# Designing an antibody Fv against YcfA-like protein

The target, YcfA-like protein: MTRREKLLEAICTNPKAVRFEDACQAAKHLGFIHHGGKGSHRAFKRKGEPVQLNFQNRQGTIPPYQARQLIAMIRKYGGNR

The starting Fv, with residues marked VH or VL and numbered sequentially along each chain: VH: QVQLVQSGAEVKKPGSSVKVSCKASGGSISDTAVSWVRQAPGQGLEWMGWILPSYGIYNYAQKFQGRVIITADESSNTAYMELNSLKSEDTAVYYCAKNKDSGDGYIGPSFYDGFEIWGQGTMVTVSS VL: DIVLTQTPLSLPVSLGDQASISCRSSQSLLGSNGENRLHWYLQKPGQSPKLLIYKASNRASGVPDRFSGSGSGTDFTLKISRVEAEDLGVYFCSQYTVFFPVTFGAGTKLELK

Modelled complex:
Amino acid sequence: MTRREKLLEAICTNPKAVRFEDACQAAKHLGFIHHGGKGSHRAFKRKGEPVQLNFQNRQGTIPPYQARQLIAMIRKYGGNR
Amino acid sequence: QVQLVQSGAEVKKPGSSVKVSCKASGGSISDTAVSWVRQAPGQGLEWMGWILPSYGIYNYAQKFQGRVIITADESSNTAYMELNSLKSEDTAVYYCAKNKDSGDGYIGPSFYDGFEIWGQGTMVTVSS
Amino acid sequence: DIVLTQTPLSLPVSLGDQASISCRSSQSLLGSNGENRLHWYLQKPGQSPKLLIYKASNRASGVPDRFSGSGSGTDFTLKISRVEAEDLGVYFCSQYTVFFPVTFGAGTKLELK
Repeated sequence: MTRREKLLEAICTNPKAVRFEDACQAAKHLGFIHHGGKGSHRAFKRKGEPVQLNFQNRQGTIPPYQARQLIAMIRKYGGNR
Repeated sequence: QVQLVQSGAEVKKPGSSVKVSCKASGGSISDTAVSWVRQAPGQGLEWMGWILPSYGIYNYAQKFQGRVIITADESSNTAYMELNSLKSEDTAVYYCAKNKDSGDGYIGPSFYDGFEIWGQGTMVTVSS
Repeated sequence: DIVLTQTPLSLPVSLGDQASISCRSSQSLLGSNGENRLHWYLQKPGQSPKLLIYKASNRASGVPDRFSGSGSGTDFTLKISRVEAEDLGVYFCSQYTVFFPVTFGAGTKLELK
């Protein structure tokens, strides 16, 4: 697997321990663009996608519900380039 | 518990479309992903795509991009697979299947645990 | 795409025999959580596939303990300790990983000699 694939796979298989920086990088790999927030909060949007991804850095990881939102986008876009 | 019942066999002409239904009973169509898998006569299994009805998202195998439409209607507890521009090579039994449910929600790692529940299959024959 | 190669393609047996079916993957199926995303199905004549083994070694509900799965990474084995008549049919291995389409092996037909 490529580095992109390893990152997205790890998130899908351990949704309760998703690192904040990994979540942000995953969003970028899915074609989301940093839209707002700085530091411990970041928001990402993708053209044509009504869902916005928001990540809060809670001691290095994101809340599980944000991980689930990210995983839904990985499943929707992760197989596409 | 959950059972999937598919619509009946169809005979189609090349160039036409087919829409196969897959109705859930004993549970919800929307609680886990619904995949579509086909099997040509004497051949193996070929995955076509899935839908996550609760999230309104789907993913298609590249071979079927542009020809397949997978949908679900939660009010009728039914998923659908429509295949357009039919060719004789599309003659197959079409199955709907649902992922194994391990209680962690279909967003969790059980999403990848294989297909526990299968419909009975729908034979689609494409001939002139 | 991940290619699954099953051997043998046909496995003639007598009832009561031990049977062994191999599945080899073109890429590792070992996930970051230590689980192998390789599954086994049985398709009896005229029936839908039935899940037997998931994640290489876990028996699905209602599957007799004469069925066992083993292997990791790229090489996997399904064993039947004592073949019964109800075990006859075609066995498929399948993989479901995060980025690749679901793929299936070509099948192994377990049949009477």

All structures and binding effects here are computed, not measured.

## VH I107G + VL F100Y

Problem: Would these changes make the starting design's predicted binding worse or better?

Solution: Much better, so this mutant becomes the incumbent. VH I107 packs against target R68, I71 and A72 and hydrogen-bonds through its backbone to R75, whereas glycine only grazes P15 and R68. The pose shifts, bringing VH W50, Y55 and I57 against target A72, R68 and V51, respectively. Removing bulk may let the Fv settle differently, though VL position 100, which loses a faint touch on target E5, could also contribute.

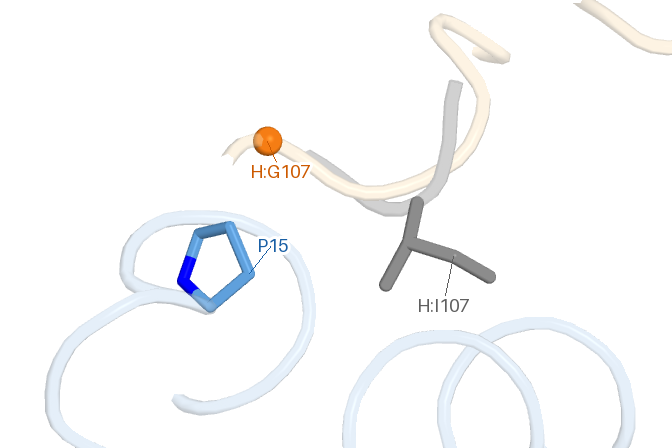
VH I107G near target P15, with the old side chain gray, the new one orange and the target blue. Throughout, dashed lines are the polar contacts of just the one model drawn; the text follows the consensus of the predictions, so the two can differ.

## VH Y55W + VL F99T

Problem: Should we expect this pair to boost binding?

Solution: No, expect a steep decline. Tryptophan at VH 55 gives up tyrosine's hydrogen bond and packing with target R68, resting on Q69 and A72 instead. The smaller threonine at VL 99 keeps target E5, L8 and G78 but loses E9 and G79. The pose shifts, undoing the new VH W50 and I57 contacts.

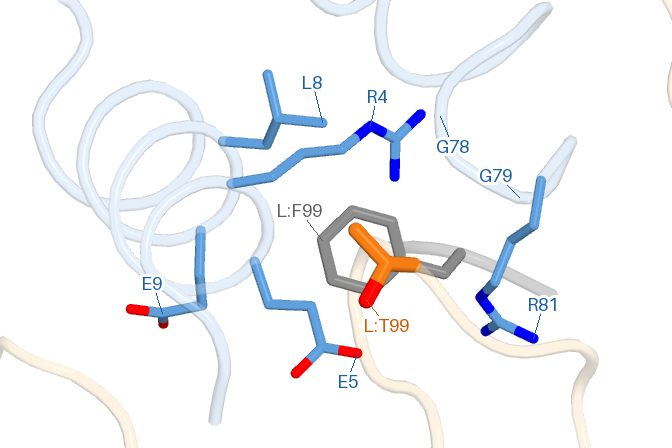
VL F99T among target E5, L8, E9, G78 and G79.

## VH F111E + VL Y96W

Problem: What is the predicted binding verdict on these changes?

Solution: Favorable: binding strengthens, and this mutant becomes the incumbent. VH 111 trades packing on target I71 and R75 for a salt bridge with R68, pairing opposite charges. VL 96 goes from packing on target R75 to a backbone hydrogen bond with it. These polar contacts plausibly outweigh the lost packing, including that of VH Y112 on target C12, but neither change is tested alone.

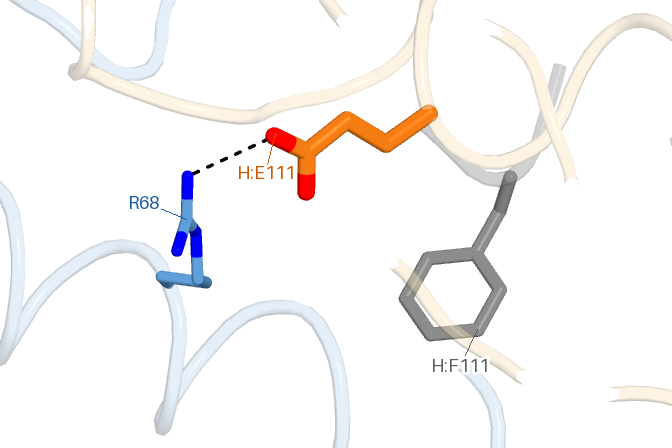
VH F111E beside target R68.

## VH L52Q + VH G107R

Problem: Imagine a mutant differing from the incumbent only by this pair. How would its modelled affinity compare?

Solution: It is much lower. VH 52 loses a marginal touch on target A72, and arginine at VH 107, like glycine, only brushes target R68. The pose shifts, pulling VH W50 off target A72 and VH Y55 off Y65 and Q69. A long, positive side chain may be hard to accommodate near another arginine.

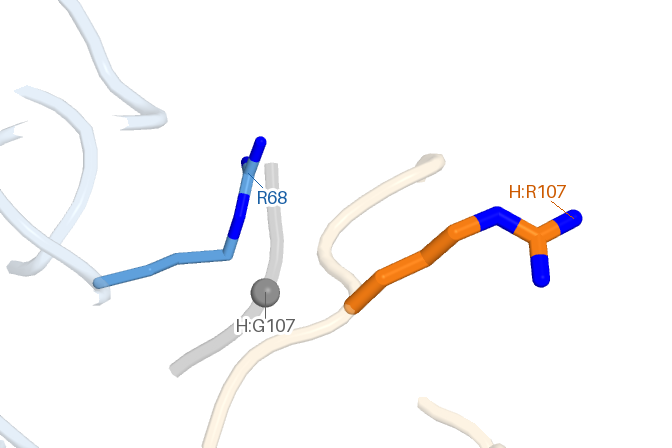
VH G107R near target R68.

## VH Y55N + VH Y106N

Problem: Do these changes leave the target bound more firmly in the prediction?

Solution: No, less firmly. VH 55 goes from covering target Y65, R68 and Q69 to touching only Q69. VH 106 exchanges packing on target K16 and P64 for a backbone hydrogen bond to R68. Small amides probably cannot replace the broad surfaces of the rings.

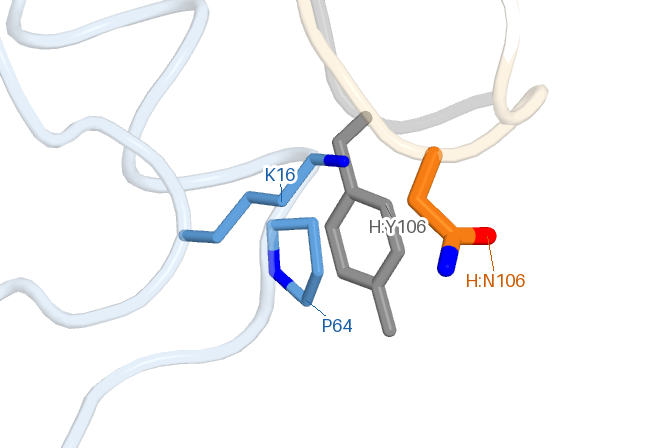
VH Y106N with target K16 and P64.

## VH P109A + VL V98F

Problem: How would this pair alter computed engagement with the target?

Solution: It weakens engagement greatly. VH 109 swaps packing on target T13 for a backbone hydrogen bond to R75, while VL 98 adds target E9 to its C12 contact. VH I57 loses target Q69, but other contacts form, so the contacts leave the drop unexplained. Losing proline's rigidity or crowding by phenylalanine could be responsible.

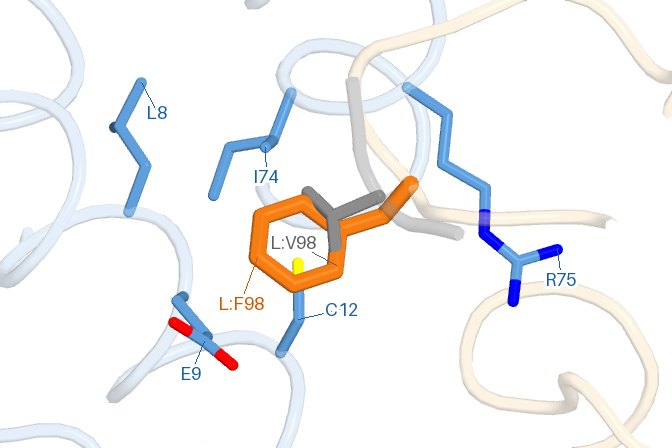
VL V98F among target L8, E9, C12, I74 and R75.

## VL N33G + VL W96Y

Problem: Would these changes make predicted binding worse or better?

Solution: Worse. Glycine at VL 33 nearly loses the target T13 contact that asparagine makes. Restoring tyrosine at VL 96 turns the backbone hydrogen bond to target R75 back into packing, and VH Y55 loses target Y65. This fits a benefit from tryptophan, though the glycine could equally explain the decline.

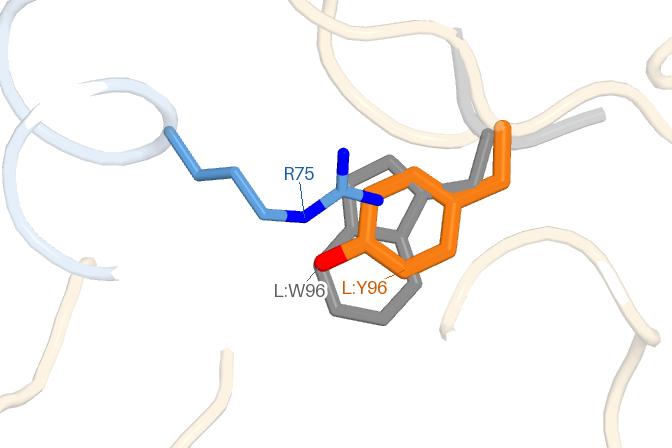
VL W96Y beside target R75.

## VH Y55R + VH Y106I

Problem: Is a boost in binding likely from this pair?

Solution: No, a sharp fall is predicted. The incumbent's tyrosines cover target Y65, R68 and Q69 (VH 55) and K16 and P64 (VH 106). The mutant cannot be placed reliably, so its contacts are unknown. Removing both rings again appears costly, and arginine might also repel target R68.

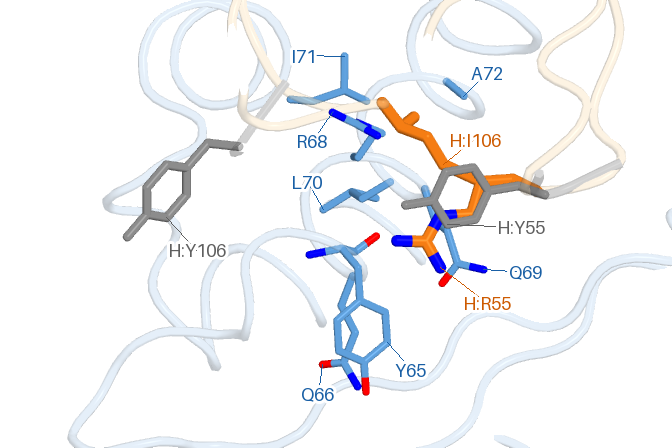
VH Y106I and Y55R laid onto the incumbent's pose, with target Y65, R68, Q69 and A72.

## VH Y112L + VL V98F

Problem: What is the computed verdict on these changes?

Solution: Strongly unfavorable: binding is much weaker. VH Y112 packs against target R75, which leucine hardly reaches. Phenylalanine at VL 98 spreads from target C12 onto T13 and R75, and VH P109 gains target I71, A72 and R75. These additions may reflect rearrangement around an oversized ring more than a better fit.

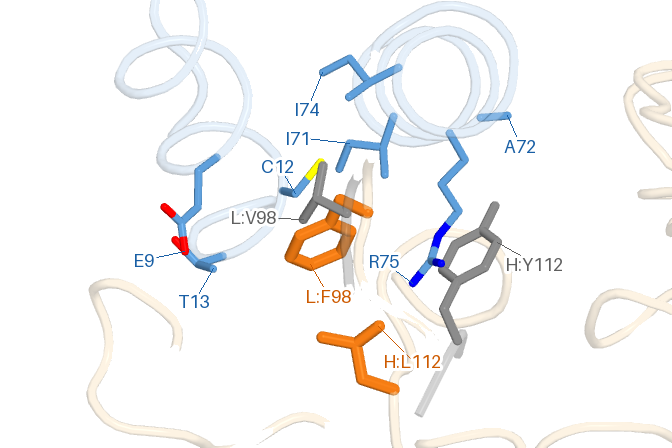
VL V98F and VH Y112L with target C12, T13, I71, A72 and R75.

## VH W50E + VL V98A

Problem: With only these changes, how would predicted affinity compare with the incumbent's?

Solution: It is lower. VH 50 exchanges packing on target A72 for a salt bridge with R75, while alanine at VL 98 retains target C12. New hydrogen bonds appear elsewhere, but VH I57 loses target Q69. The charge pair may not repay the nonpolar surface removed at both positions.

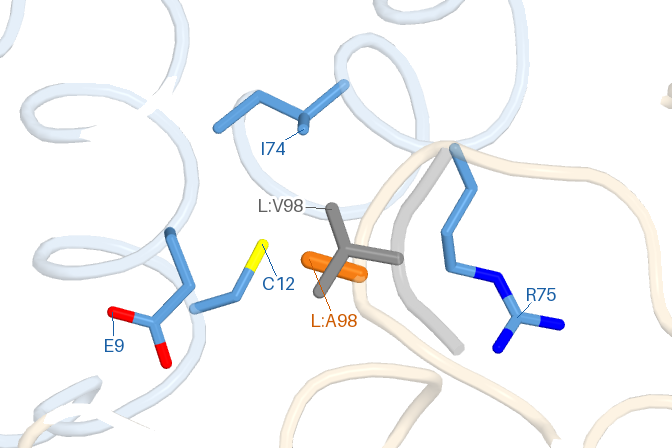
VL V98A near target E9, C12, I74 and R75.

## VL N33G + VL V98L

Problem: Is this mutant expected to hold the target more firmly?

Solution: No, far less firmly. Glycine at VL 33 again almost lets go of target T13. Leucine at VL 98 reaches target E9 and I74 as well as C12, while VL F99 loses E9. The drop exceeds that of the earlier VL N33G mutant, suggesting that extra bulk at VL 98 disturbs its neighbor.

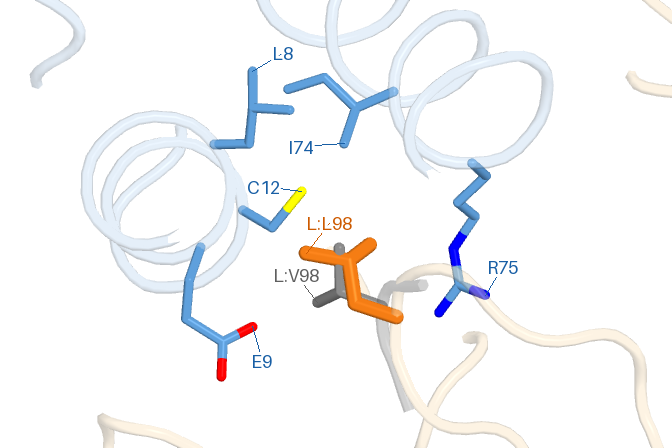
VL V98L among target L8, E9, C12, I74 and R75.

## VL S32Y + VL F99R

Problem: What does this pair do to modelled engagement?

Solution: It weakens it sharply. VL S32 hydrogen-bonds to target E9 through both backbone and side chain, whereas tyrosine only packs on E9 and A10. Arginine at VL 99 gains a salt bridge with target E5 and a backbone hydrogen bond with G79, but loses E9 and sits near the positive R4. Repulsion and a looser grip on E9 probably outweigh the gains.

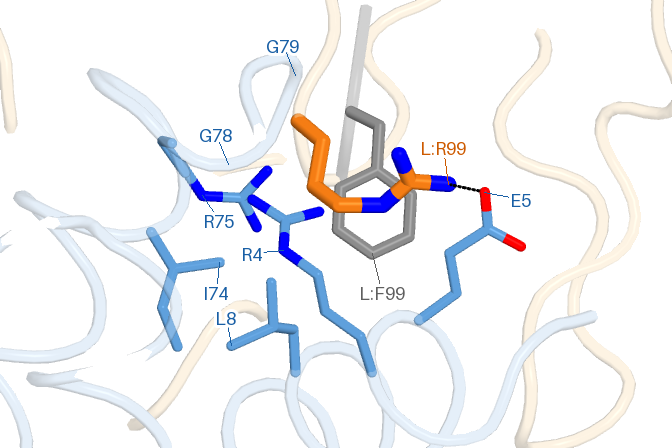
VL F99R among target R4, E5, L8, G78 and G79.

## VH D104W + VH E111Q

Problem: Would this mutant be predicted to bind worse or better?

Solution: Worse. Both salt bridges disappear: VH D104 with target K16, and VH E111 with target R68. Tryptophan instead packs on target P15, R68 and I71, and glutamine hydrogen-bonds to the backbone of target C12. This basic patch appears to prefer acidic partners, although the two losses cannot be separated.

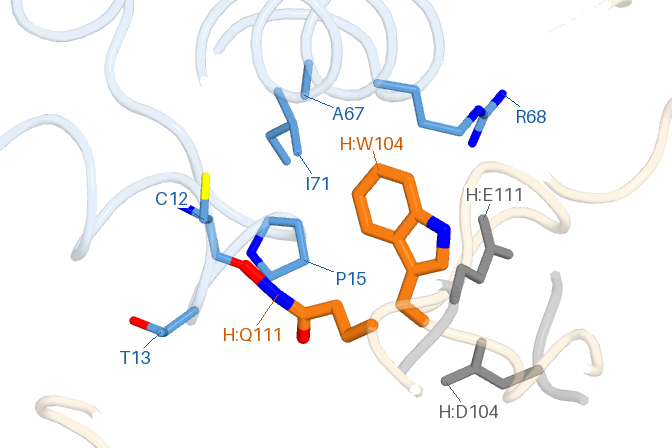
VH D104W and E111Q with target C12, P15, R68 and I71.

## VH Y55W + VL Y100F

Problem: Should we expect these changes to boost binding?

Solution: No, expect a large decline. Tryptophan at VH 55 keeps target R68 and Q69 but loses Y65, perhaps because its larger ring fits poorly. Neither residue at VL 100 touches the target consistently, so contacts cannot explain any effect there, though an indirect one remains possible.

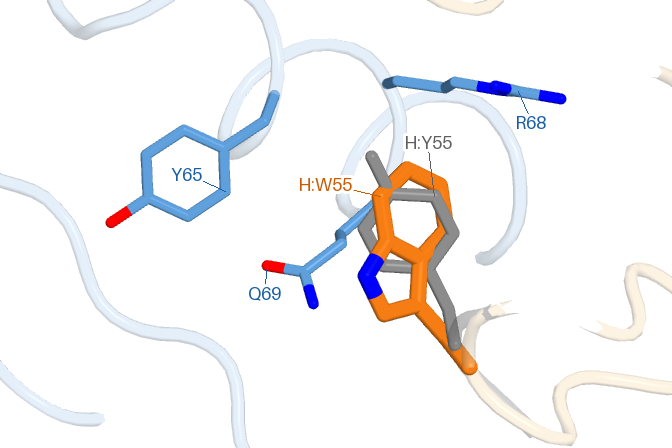
VH Y55W beside target Y65, R68 and Q69.

## VH G107R + VL F99Y

Problem: What is the predicted verdict on this pair?

Solution: Very unfavorable: binding is far weaker. Arginine at VH 107 again does no more than graze target R68. Tyrosine at VL 99 adds a hydrogen bond to the backbone of target E5 but loses E9 and G79. Its hydroxyl may displace the ring, or the arginine may account for the drop.

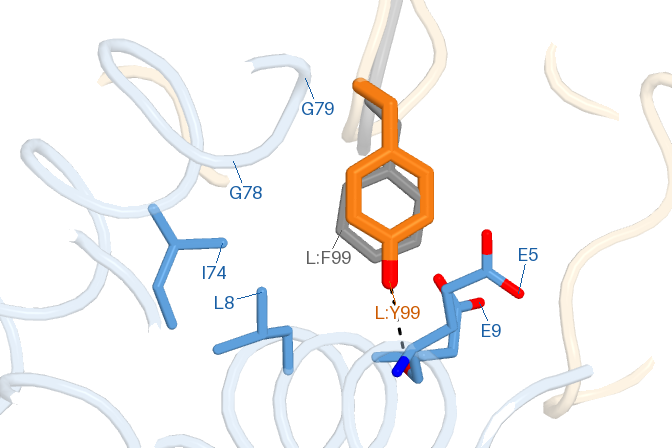
VL F99Y among target E5, L8, E9, G78 and G79.

## VL S32N + VL T97R

Problem: How would this mutant's computed affinity compare with the incumbent's?

Solution: It is much lower. Asparagine at VL 32 keeps the backbone hydrogen bond to target E9, but its side chain hydrogen-bonds to T13 instead of E9. VL T97 only skims target R75, and arginine adds merely glancing contacts with M1 and E9. VH I57 loses target Q69 while other contacts form. Extra positive charge near R75 may hurt, but the contacts do not explain so large a fall.

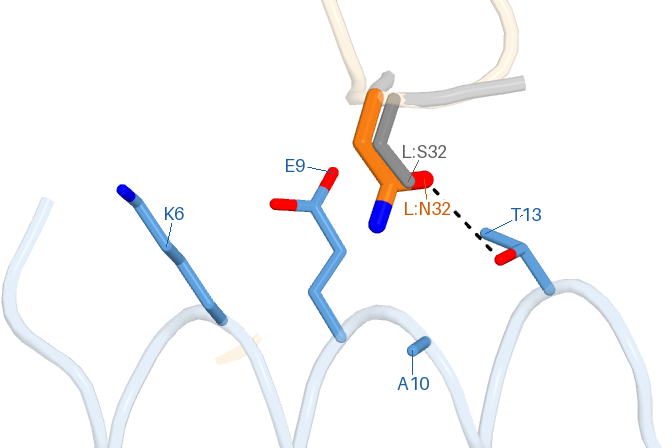
VL S32N near target K6, E9, A10 and T13.

## What this target wants from a binder

The best design carries VH I107G + VH F111E + VL Y96W + VL F100Y. It has a confidently modelled interface and is predicted to bind far better than the start.

Its sequence: VH: QVQLVQSGAEVKKPGSSVKVSCKASGGSISDTAVSWVRQAPGQGLEWMGWILPSYGIYNYAQKFQGRVIITADESSNTAYMELNSLKSEDTAVYYCAKNKDSGDGYGGPSEYDGFEIWGQGTMVTVSS VL: DIVLTQTPLSLPVSLGDQASISCRSSQSLLGSNGENRLHWYLQKPGQSPKLLIYKASNRASGVPDRFSGSGSGTDFTLKISRVEAEDLGVYFCSQWTVFYPVTFGAGTKLELK

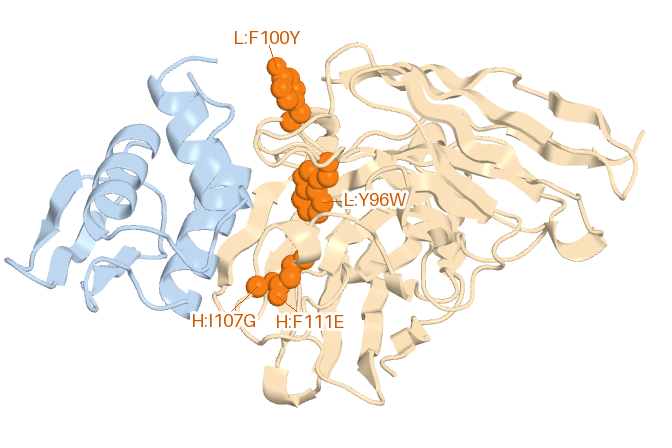
The whole final complex, with the target pale blue, the binder pale orange and side chains that differ from the start as orange spheres.

Because the changes come in pairs, each position's preference is an inference. The predictions favor acids at VH 104 and 111, facing target K16 and R68, and aromatic rings across the surrounding surface: VH Y55 on target Y65, R68 and Q69, VH Y106 on K16 and P64, VH W50 on A72, and VH Y112 on R75. They also favor glycine at VH 107, proline at VH 109 and tryptophan at VL 96.

Along the target's first helix, they favor phenylalanine at VL 99 against E5, L8 and E9, a compact valine at VL 98 against C12, serine at VL 32 bonding to E9, and asparagine at VL 33 against T13. VH I57, packed on target V51, Q69, A72 and M73, and VL R37, paired with target E9, also carry the interface but are never varied.

The predictions argue against enlarging VL 98, replacing VH Y55 or VL F99 even with another aromatic, and adding arginine near target R4, R68 or R75. A new contact is no guarantee of better predicted binding, especially when it costs an existing one.